A tyrosine near the amino terminus of the pyridoxamine 5'-phosphate oxidase-related FMN-binding protein from Frankiaceae offers a binder both an aromatic face and a hydrogen-bonding group. It belongs to a site that also includes nonpolar side chains, a helix bearing glutamates and a second, largely polar helix. The binder examined here is a 67-residue minibinder with three helices and a short tail. All structures and effects on binding described below are computed, and none has been tested by experiment.

Target sequence: MSRKMYSAQEIKEFIEEFRANGGRPAGLFEGATLLLLDSGPEPDGSPHVCPLNFYPDKGRYYVFAANDGADEDPRWLGQLRANPAATIEVDGKVLQVTAVELHGGERSSIYARQAARNPQFEHFQNLTSRVIPVVALVPTKGA

Starting binder sequence: SKGLTPDERFEEMLDKFYKIFKKYEKIYKNAKKGEKEEVAKEFKEEMAKLFLEYGLDPEKMKNMLIF

Predicted structure:
């Protein structure tokens, strides 16, 4: 079951303000560790853009398919599994990335690092028996 | 608190977080240009108090803005 905290309008406004603030979280979200993921078009051709928390490490951006602790994967994960080429907006930059889903100990290690600095991620894992996927967003060359 | 599991207490905190967010979103949107930074500071102070109420480290708050 979805556990969305923010309305669709609040998400739309966050994206607009993010872009108007030089590609960084704005206003009440200033300083937050958030990026925008464009995981590919909707069936009607419109973009599917999601704000996500990320864990930065060694030039990679790790994102988490927590879906607020729901039992279903978020739609962006399915899109990335079908086509791993994606675009992110982060730290004032627009980057082309390749999505690489982590497994086993590597997945668990990155998830634990995120949970150590954000207690909601421990909570998300307690809400579901689903092993929450972790995806590395790896910048492509020169992009 | 009274008979709540740790996860239920965390959900209670998230409900309070959202109420504070909606209050300050309204204040922030209505604030004069020169006052917006102070409104954002007040929001973060209120969030820190919420964290402390639930035994959470306020220094982790910057990562709590979830989508």
């Amino acid at each position: 079951m979805s556990r969305k905290m923010y309305s669709a309008q609040e998400i739309k406004e966050f994206i607009e303000e993010f872009r108007a603030n030089g590609g960084r979280p704005a206003g009440l979200f200033e300083g937050a560790t958030l990026l925008l993921l464009d995981s590919g078009p909707e069936p009607d051709g419109s973009p599917h853009v999601c704000p996500l928390n990320f864990y930065p490490d060694k030039g990679r951006y790790y994102v988490f398919a927590a879906n607020d602790g729901a039992d279903e994967d978020p739609r962006w994960l399915g899109q990335l599994r079908a086509n791993p080429a994606a675009t992110i907006e982060v730290d004032g930059k627009v980057l082309q990335v390749t999505a690489v889903e982590l497994h086993g100990g590597e997945r668990s290690s990155i998830y634990a690092r995120q949970a150590a600095r954000n207690p909601q991620f421990e909570h998300f894992q307690n809400l579901t028996s689903r092993v929450i996927p972790v995806v590395a967003l790896v910048p492509t060359k020169g992009a | 608190s009274k008979g709540l599991t740790p996860d239920e207490r965390f959900e209670e905190m998230l409900d309070k977080f959202y109420k504070i967010f909606k209050k300050y979103e309204k204040i922030y949107k209505n604030a004069k240009k020169g006052e917006k930074e102070e409104v954002a500071k007040e929001f973060k102070e209120e969030m820190a108090k919420l964290f402390l109420e639930y035994g959470l480290d306020p220094e982790k708050m910057k990562n709590m803005l979830i989508f």

The tyrosine, target Y6, initially contacts binder F21 in the first helix and F67 in the tail. Each candidate is compared with the parent sequence, meaning the best design so far, and its mutations are kept only if it improves on that parent. Residues belong to the binder unless identified as the target's.

The first candidate, E11S with I66L, leaves predicted affinity about the same. Serine gives up the first-helix glutamate's hydrogen bond to target H123. In the tail, leucine still lies against target N53 and F121 and exchanges target F124 for Q120, a modest rearrangement consistent with swapping one isomer for another.

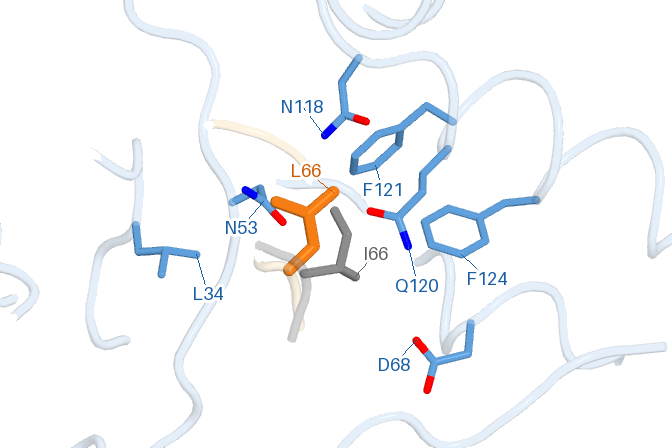
I66L near target N53, Q120, F121 and F124, with the old side chain gray, the new one orange and target residues blue. Dashes in these pictures mark polar contacts in a single prediction; the discussion ignores those that don't recur across predictions.

K60Q, L65F and I66G are together predicted to be harmless. In the third helix, Q60 retains only the contact with target R117, while G66 sheds the isoleucine's packing. F65 may compensate, since it stays on target F29, reaches target A32 and forms a backbone hydrogen bond to target N53.

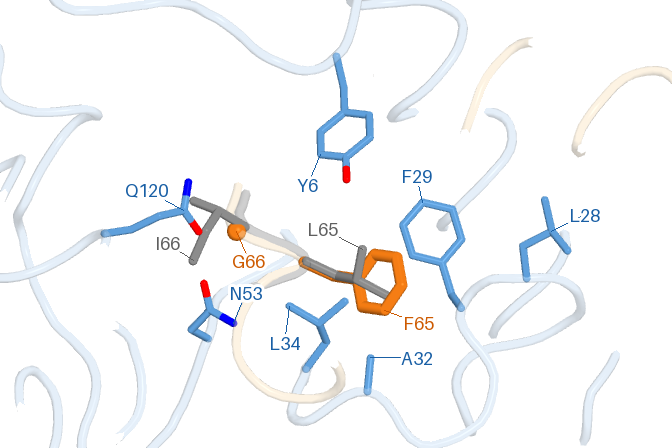
L65F and I66G beside target Y6, F29, A32 and N53.

Combining Y18H, I66G and F67V makes little difference in silico. Histidine loses the first-helix hydrogen bond to target E10, and valine lacks the phenylalanine's packing against target Y6, I11, F14, L34 and P51. The G66 backbone bonds to target Y6, but the contacts do not readily explain why so much loss is tolerated.

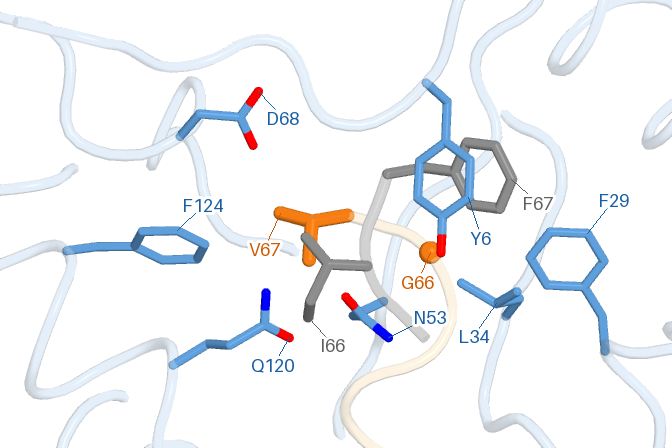
F67V and I66G with target Y6, F29, L34 and N53.

With E11R and N63D, the binder is about as likely to bind, by the model. R11 leaves target H123 and approaches the like charge of target R3. In the third helix, D63 trades hydrogen bonds to target T33 and the R117 backbone for a salt bridge with that arginine. The electrostatic changes may offset one another.

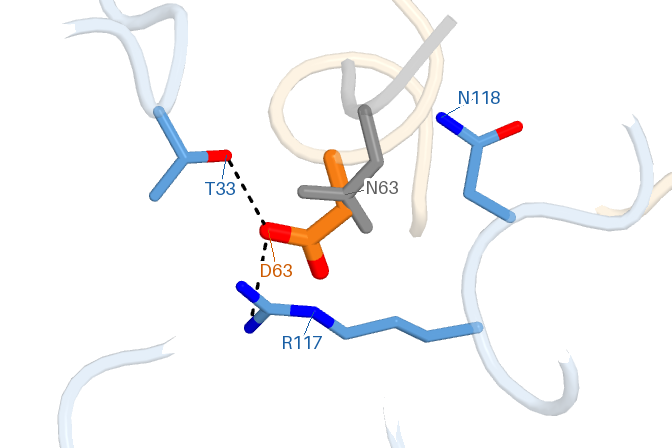
N63D with target T33, R117 and N118.

The candidate carrying E11K and E25P is a poorer predicted binder. K11 makes no stable contact, and D7 also loses its hold on target H123. P25 removes an acid from beside target E10 and E13 and touches target L28, but proline lacks the amide hydrogen that a helix needs and may distort the first helix. Either mutation could be responsible.

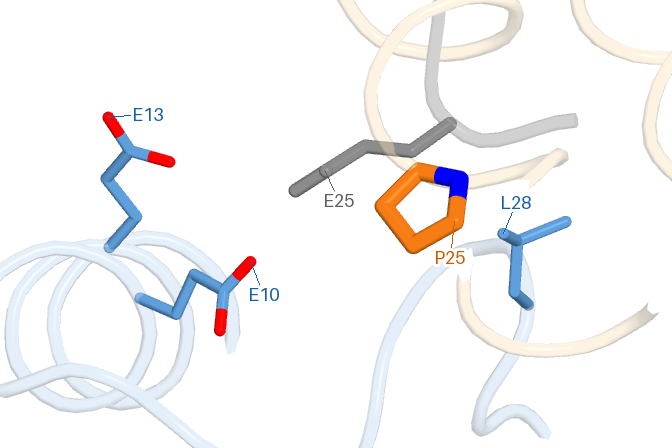
E25P near target E10, E13 and L28.

Y18W and F67Y have a neutral predicted effect. Tryptophan loses the hydrogen bond to target E10 but spreads across target K4, M5 and Y6, and D15 gains a salt bridge with target K4. These gains may balance the tail, where the more polar Y67 keeps only target Y6 among its former partners.

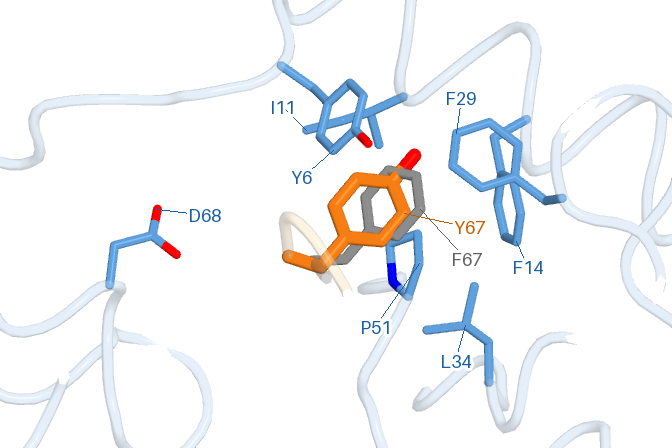
F67Y with target Y6, I11, F14, L34 and P51.

Predicted affinity holds steady with D7T, K60F and F67M. Near the start of the first helix, threonine forfeits hydrogen bonds to target H123 and N126. F60 rests on target R117 and P119 without lysine's bond to the target A116 backbone, and M67 retains only target Y6. No new contact accounts for the tolerance of these losses.

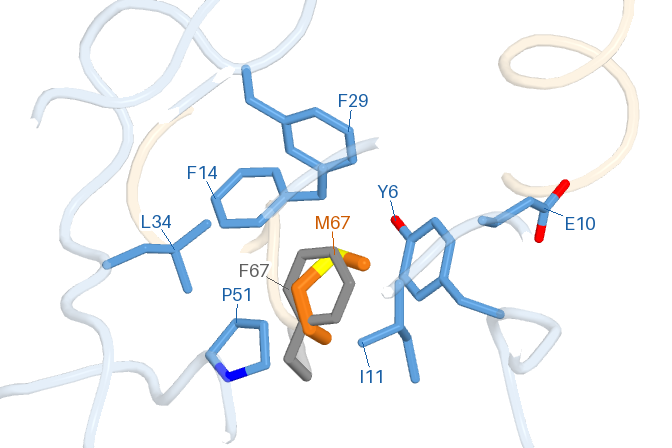
F67M near target Y6, I11, F14 and P51.

E11Q, K62S and I66T yield a candidate that matches the parent sequence in silico. Q11 preserves the hydrogen bond to target H123, and S62, like the lysine, only grazes the loop around target G31. Threonine, branched like isoleucine, keeps the same packing and adds hydrogen bonds to target N118 and Q120, perhaps offset by D7 losing target H123.

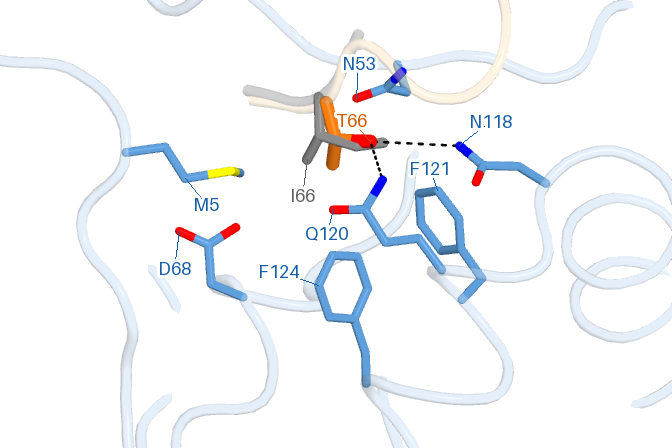
I66T among target N53, N118, Q120, F121 and F124.

With E25M and I66G, predicted affinity increases, and this candidate becomes the parent sequence. Neither new residue makes much contact, but methionine removes a negative charge from beside target E10 and E13. Y18 also gains a hydrogen bond to target Q120, and K22 one to the target M5 backbone. Relief of repulsion is a plausible cause, although the two mutations are not separated.

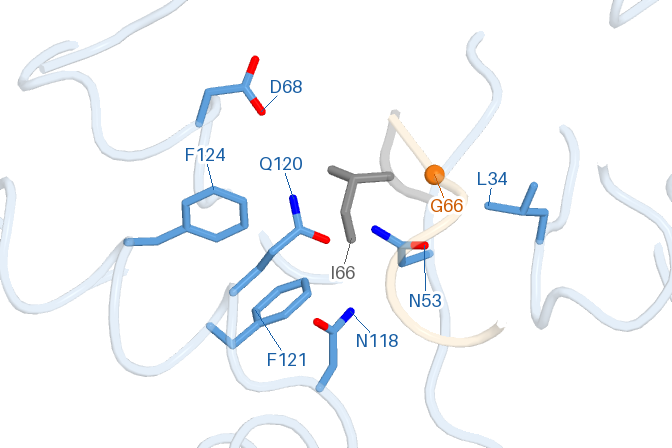
I66G with target L34, N53, F121 and F124.

Y28M with K29N is predicted to be harmful. At this end of the first helix, methionine keeps target L28 but loses target G27, while the short, neutral asparagine cannot replace lysine's salt bridge to target E13. The recently gained hydrogen bonds of Y18 and K22 also disappear, suggesting that the cost extends along the helix.

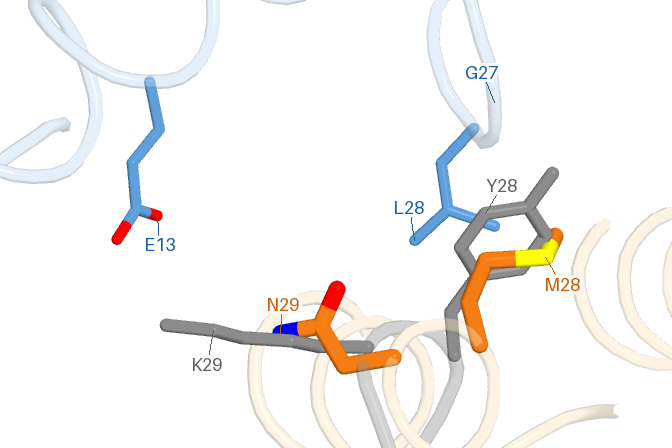
Y28M and K29N beside target E13, G27 and L28.

The combination of K22N, F43L and F67D underperforms in silico. N22 loses the salt bridge to target E10 and the bond to the target M5 backbone, whereas L43, in the second helix, still meets target L28. D67 abandons the nonpolar patch around target I11 and F14 for target Q120, F121 and F124, probably because burying a carboxylate is costly.

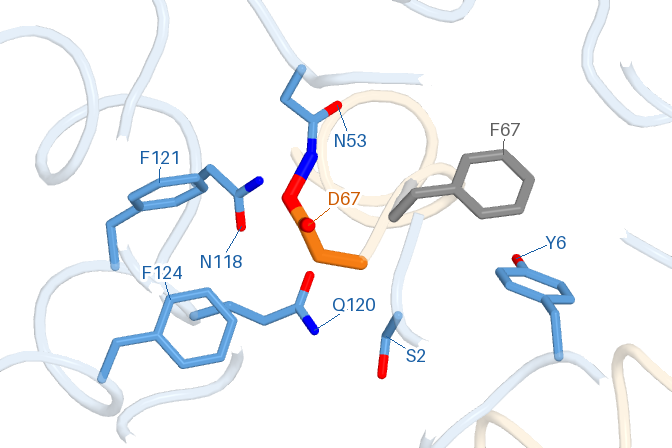
F67D with target Y6, Q120, F121 and F124.

F10W and F67R make the design less likely to bind, by the model. W10 keeps the first-helix contacts with target P119, Q120 and H123, although L14 and Y18 lose target Q120. R67 forms a salt bridge with target D68 but leaves target I11, F14, F29, L34 and P51. The new ion pair appears insufficient to repay the combined losses.

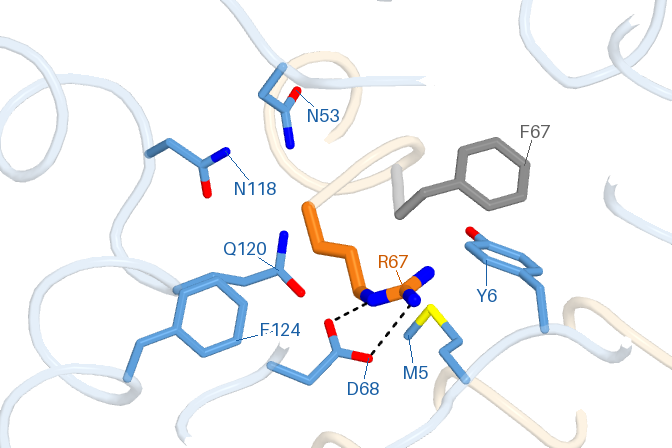
F67R near target M5, Y6, N53 and D68, with the old binder laid onto the new pose.

F43R and F67I leave the prediction essentially unchanged. R43 still lies against target L28, presumably through its aliphatic stem. Isoleucine retains most of the phenylalanine's partners and adds a backbone hydrogen bond to target N53, which suggests that this patch does not require an aromatic ring.

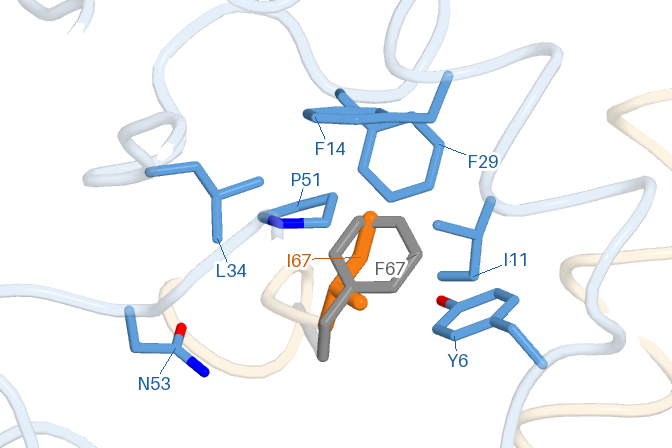
F67I among target Y6, I11, F14, F29, P51 and N53.

D7E, F10L and F21L produce a better predicted binder, and all three are carried forward. E7 touches target N126 without the former hydrogen bonds, L10 exchanges target Q120 for E122, and L21 keeps target Y6 and F29 while releasing target L28. New packing by L14, Y18 and M25 suggests that the smaller leucines let the first helix settle differently, but no single mutation can be credited.

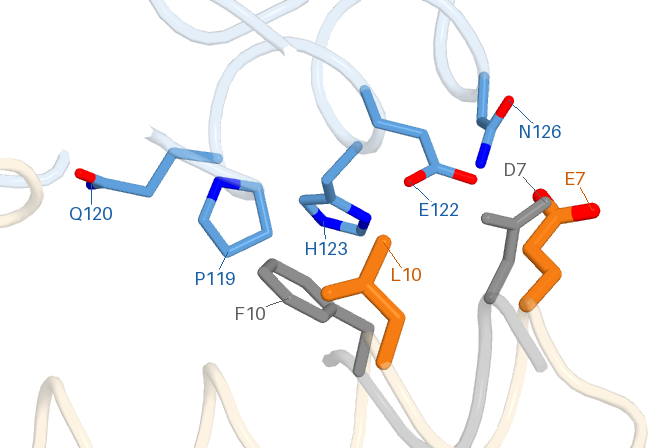
F10L and D7E beside target P119, E122, H123 and N126.

On introducing E11F, M25Y and M64Y, predicted affinity decreases. In the parent sequence, M25 now nestles among target Y6, E10, L28 and F29. The bulkier tyrosine keeps only target E10 and bonds to target E13, so lost nonpolar packing may contribute. F11 remains on target H123, and Y64 in the third helix shifts from target N118 to R117 while retaining target P119.

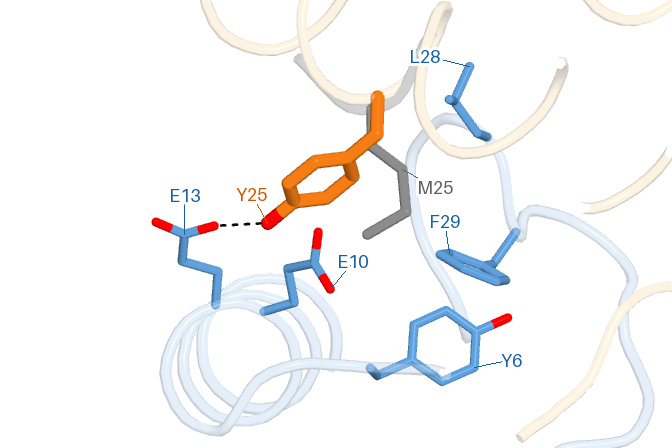
M25Y with target Y6, E10, E13, L28 and F29.

E7N paired with M25D gives a poorer predicted binder. Asparagine adds a hydrogen bond to target N126, but aspartate scarcely reaches target L28 and F29, and neighbouring L21 loses target Y6. A short, charged side chain seems ill suited to a position flanked by nonpolar residues and the target's glutamates.

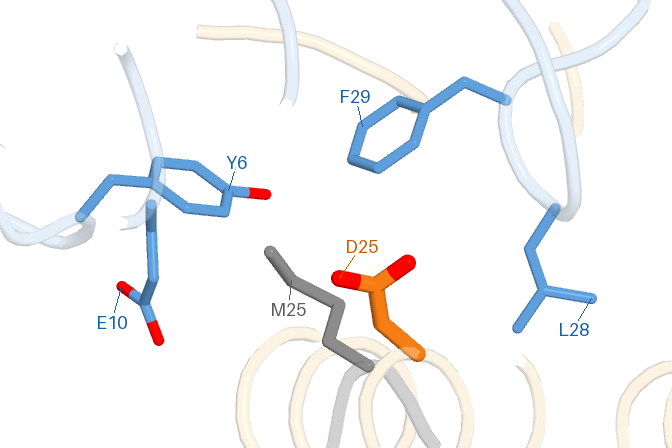
M25D with target Y6, E10, L28 and F29.

K22F and F43Y are predicted to be harmless but bring no gain. F22 gives up lysine's salt bridge to target E10 and lies across target K4, M5 and Y6, so packing may substitute for the polar contacts in a way that asparagine does not. Y43 maintains the contact with target L28.

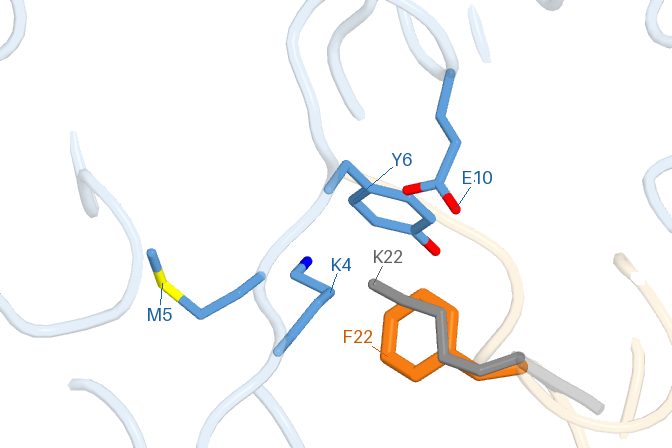
K22F beside target K4, M5, Y6 and E10.

L10F with K62P outperforms the parent sequence in silico, and both mutations are kept. The restored phenylalanine regains target Q120 alongside target P119 and H123. Proline touches target G31 as lysine does, and may restrict the backbone leading into the tail. M64 also engages target Q120, and K44 forms a salt bridge with target E30, though each mutation's share remains unresolved.

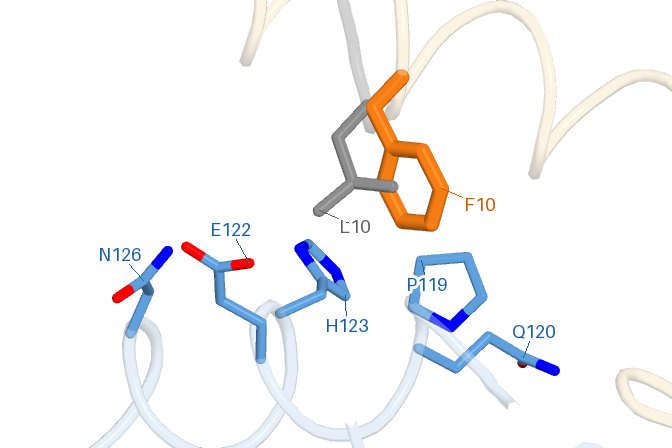
L10F with target P119, Q120, E122 and H123.

This candidate is the best of the series and a far better predicted binder than the starting design, with a confidently modelled interface. It differs from the start by D7E, F21L, E25M, K62P and I66G.

Final binder sequence: SKGLTPEERFEEMLDKFYKILKKYMKIYKNAKKGEKEEVAKEFKEEMAKLFLEYGLDPEKMPNMLGF

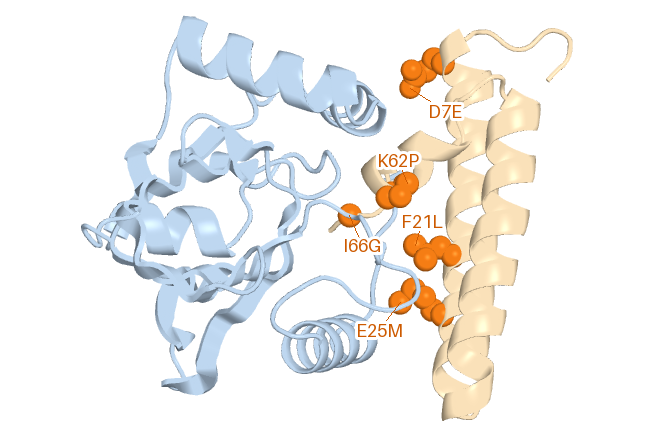
The final complex, with the target pale blue, the binder pale orange and side chains that differ from the start as orange spheres.

The predictions favor a binder whose first helix and tail carry most of the interface, although every candidate combines mutations and preferences at single positions are therefore inferences. Around target Y6, L28 and F29, the favored arrangement is leucine at binder position 21 and a flexible, nonpolar methionine at 25, where acids, proline and tyrosine all occur in poorer predicted binders. Y28 and K29 are best retained together, pairing nonpolar packing with a salt bridge to target E13. Position 22 accepts either a lysine facing target E10 or an aromatic ring on the target's amino-terminal loop, while F10 and Y18 cover the region around target Q120.

In the tail, the predictions favor an uncharged residue at position 67. Phenylalanine and isoleucine cover the patch around target Y6, I11, F14 and P51 most fully, and a charge of either sign is best avoided there. Position 66 needs no side chain, position 62 accommodates proline, and positions 43 and 60 tolerate varied chemistry.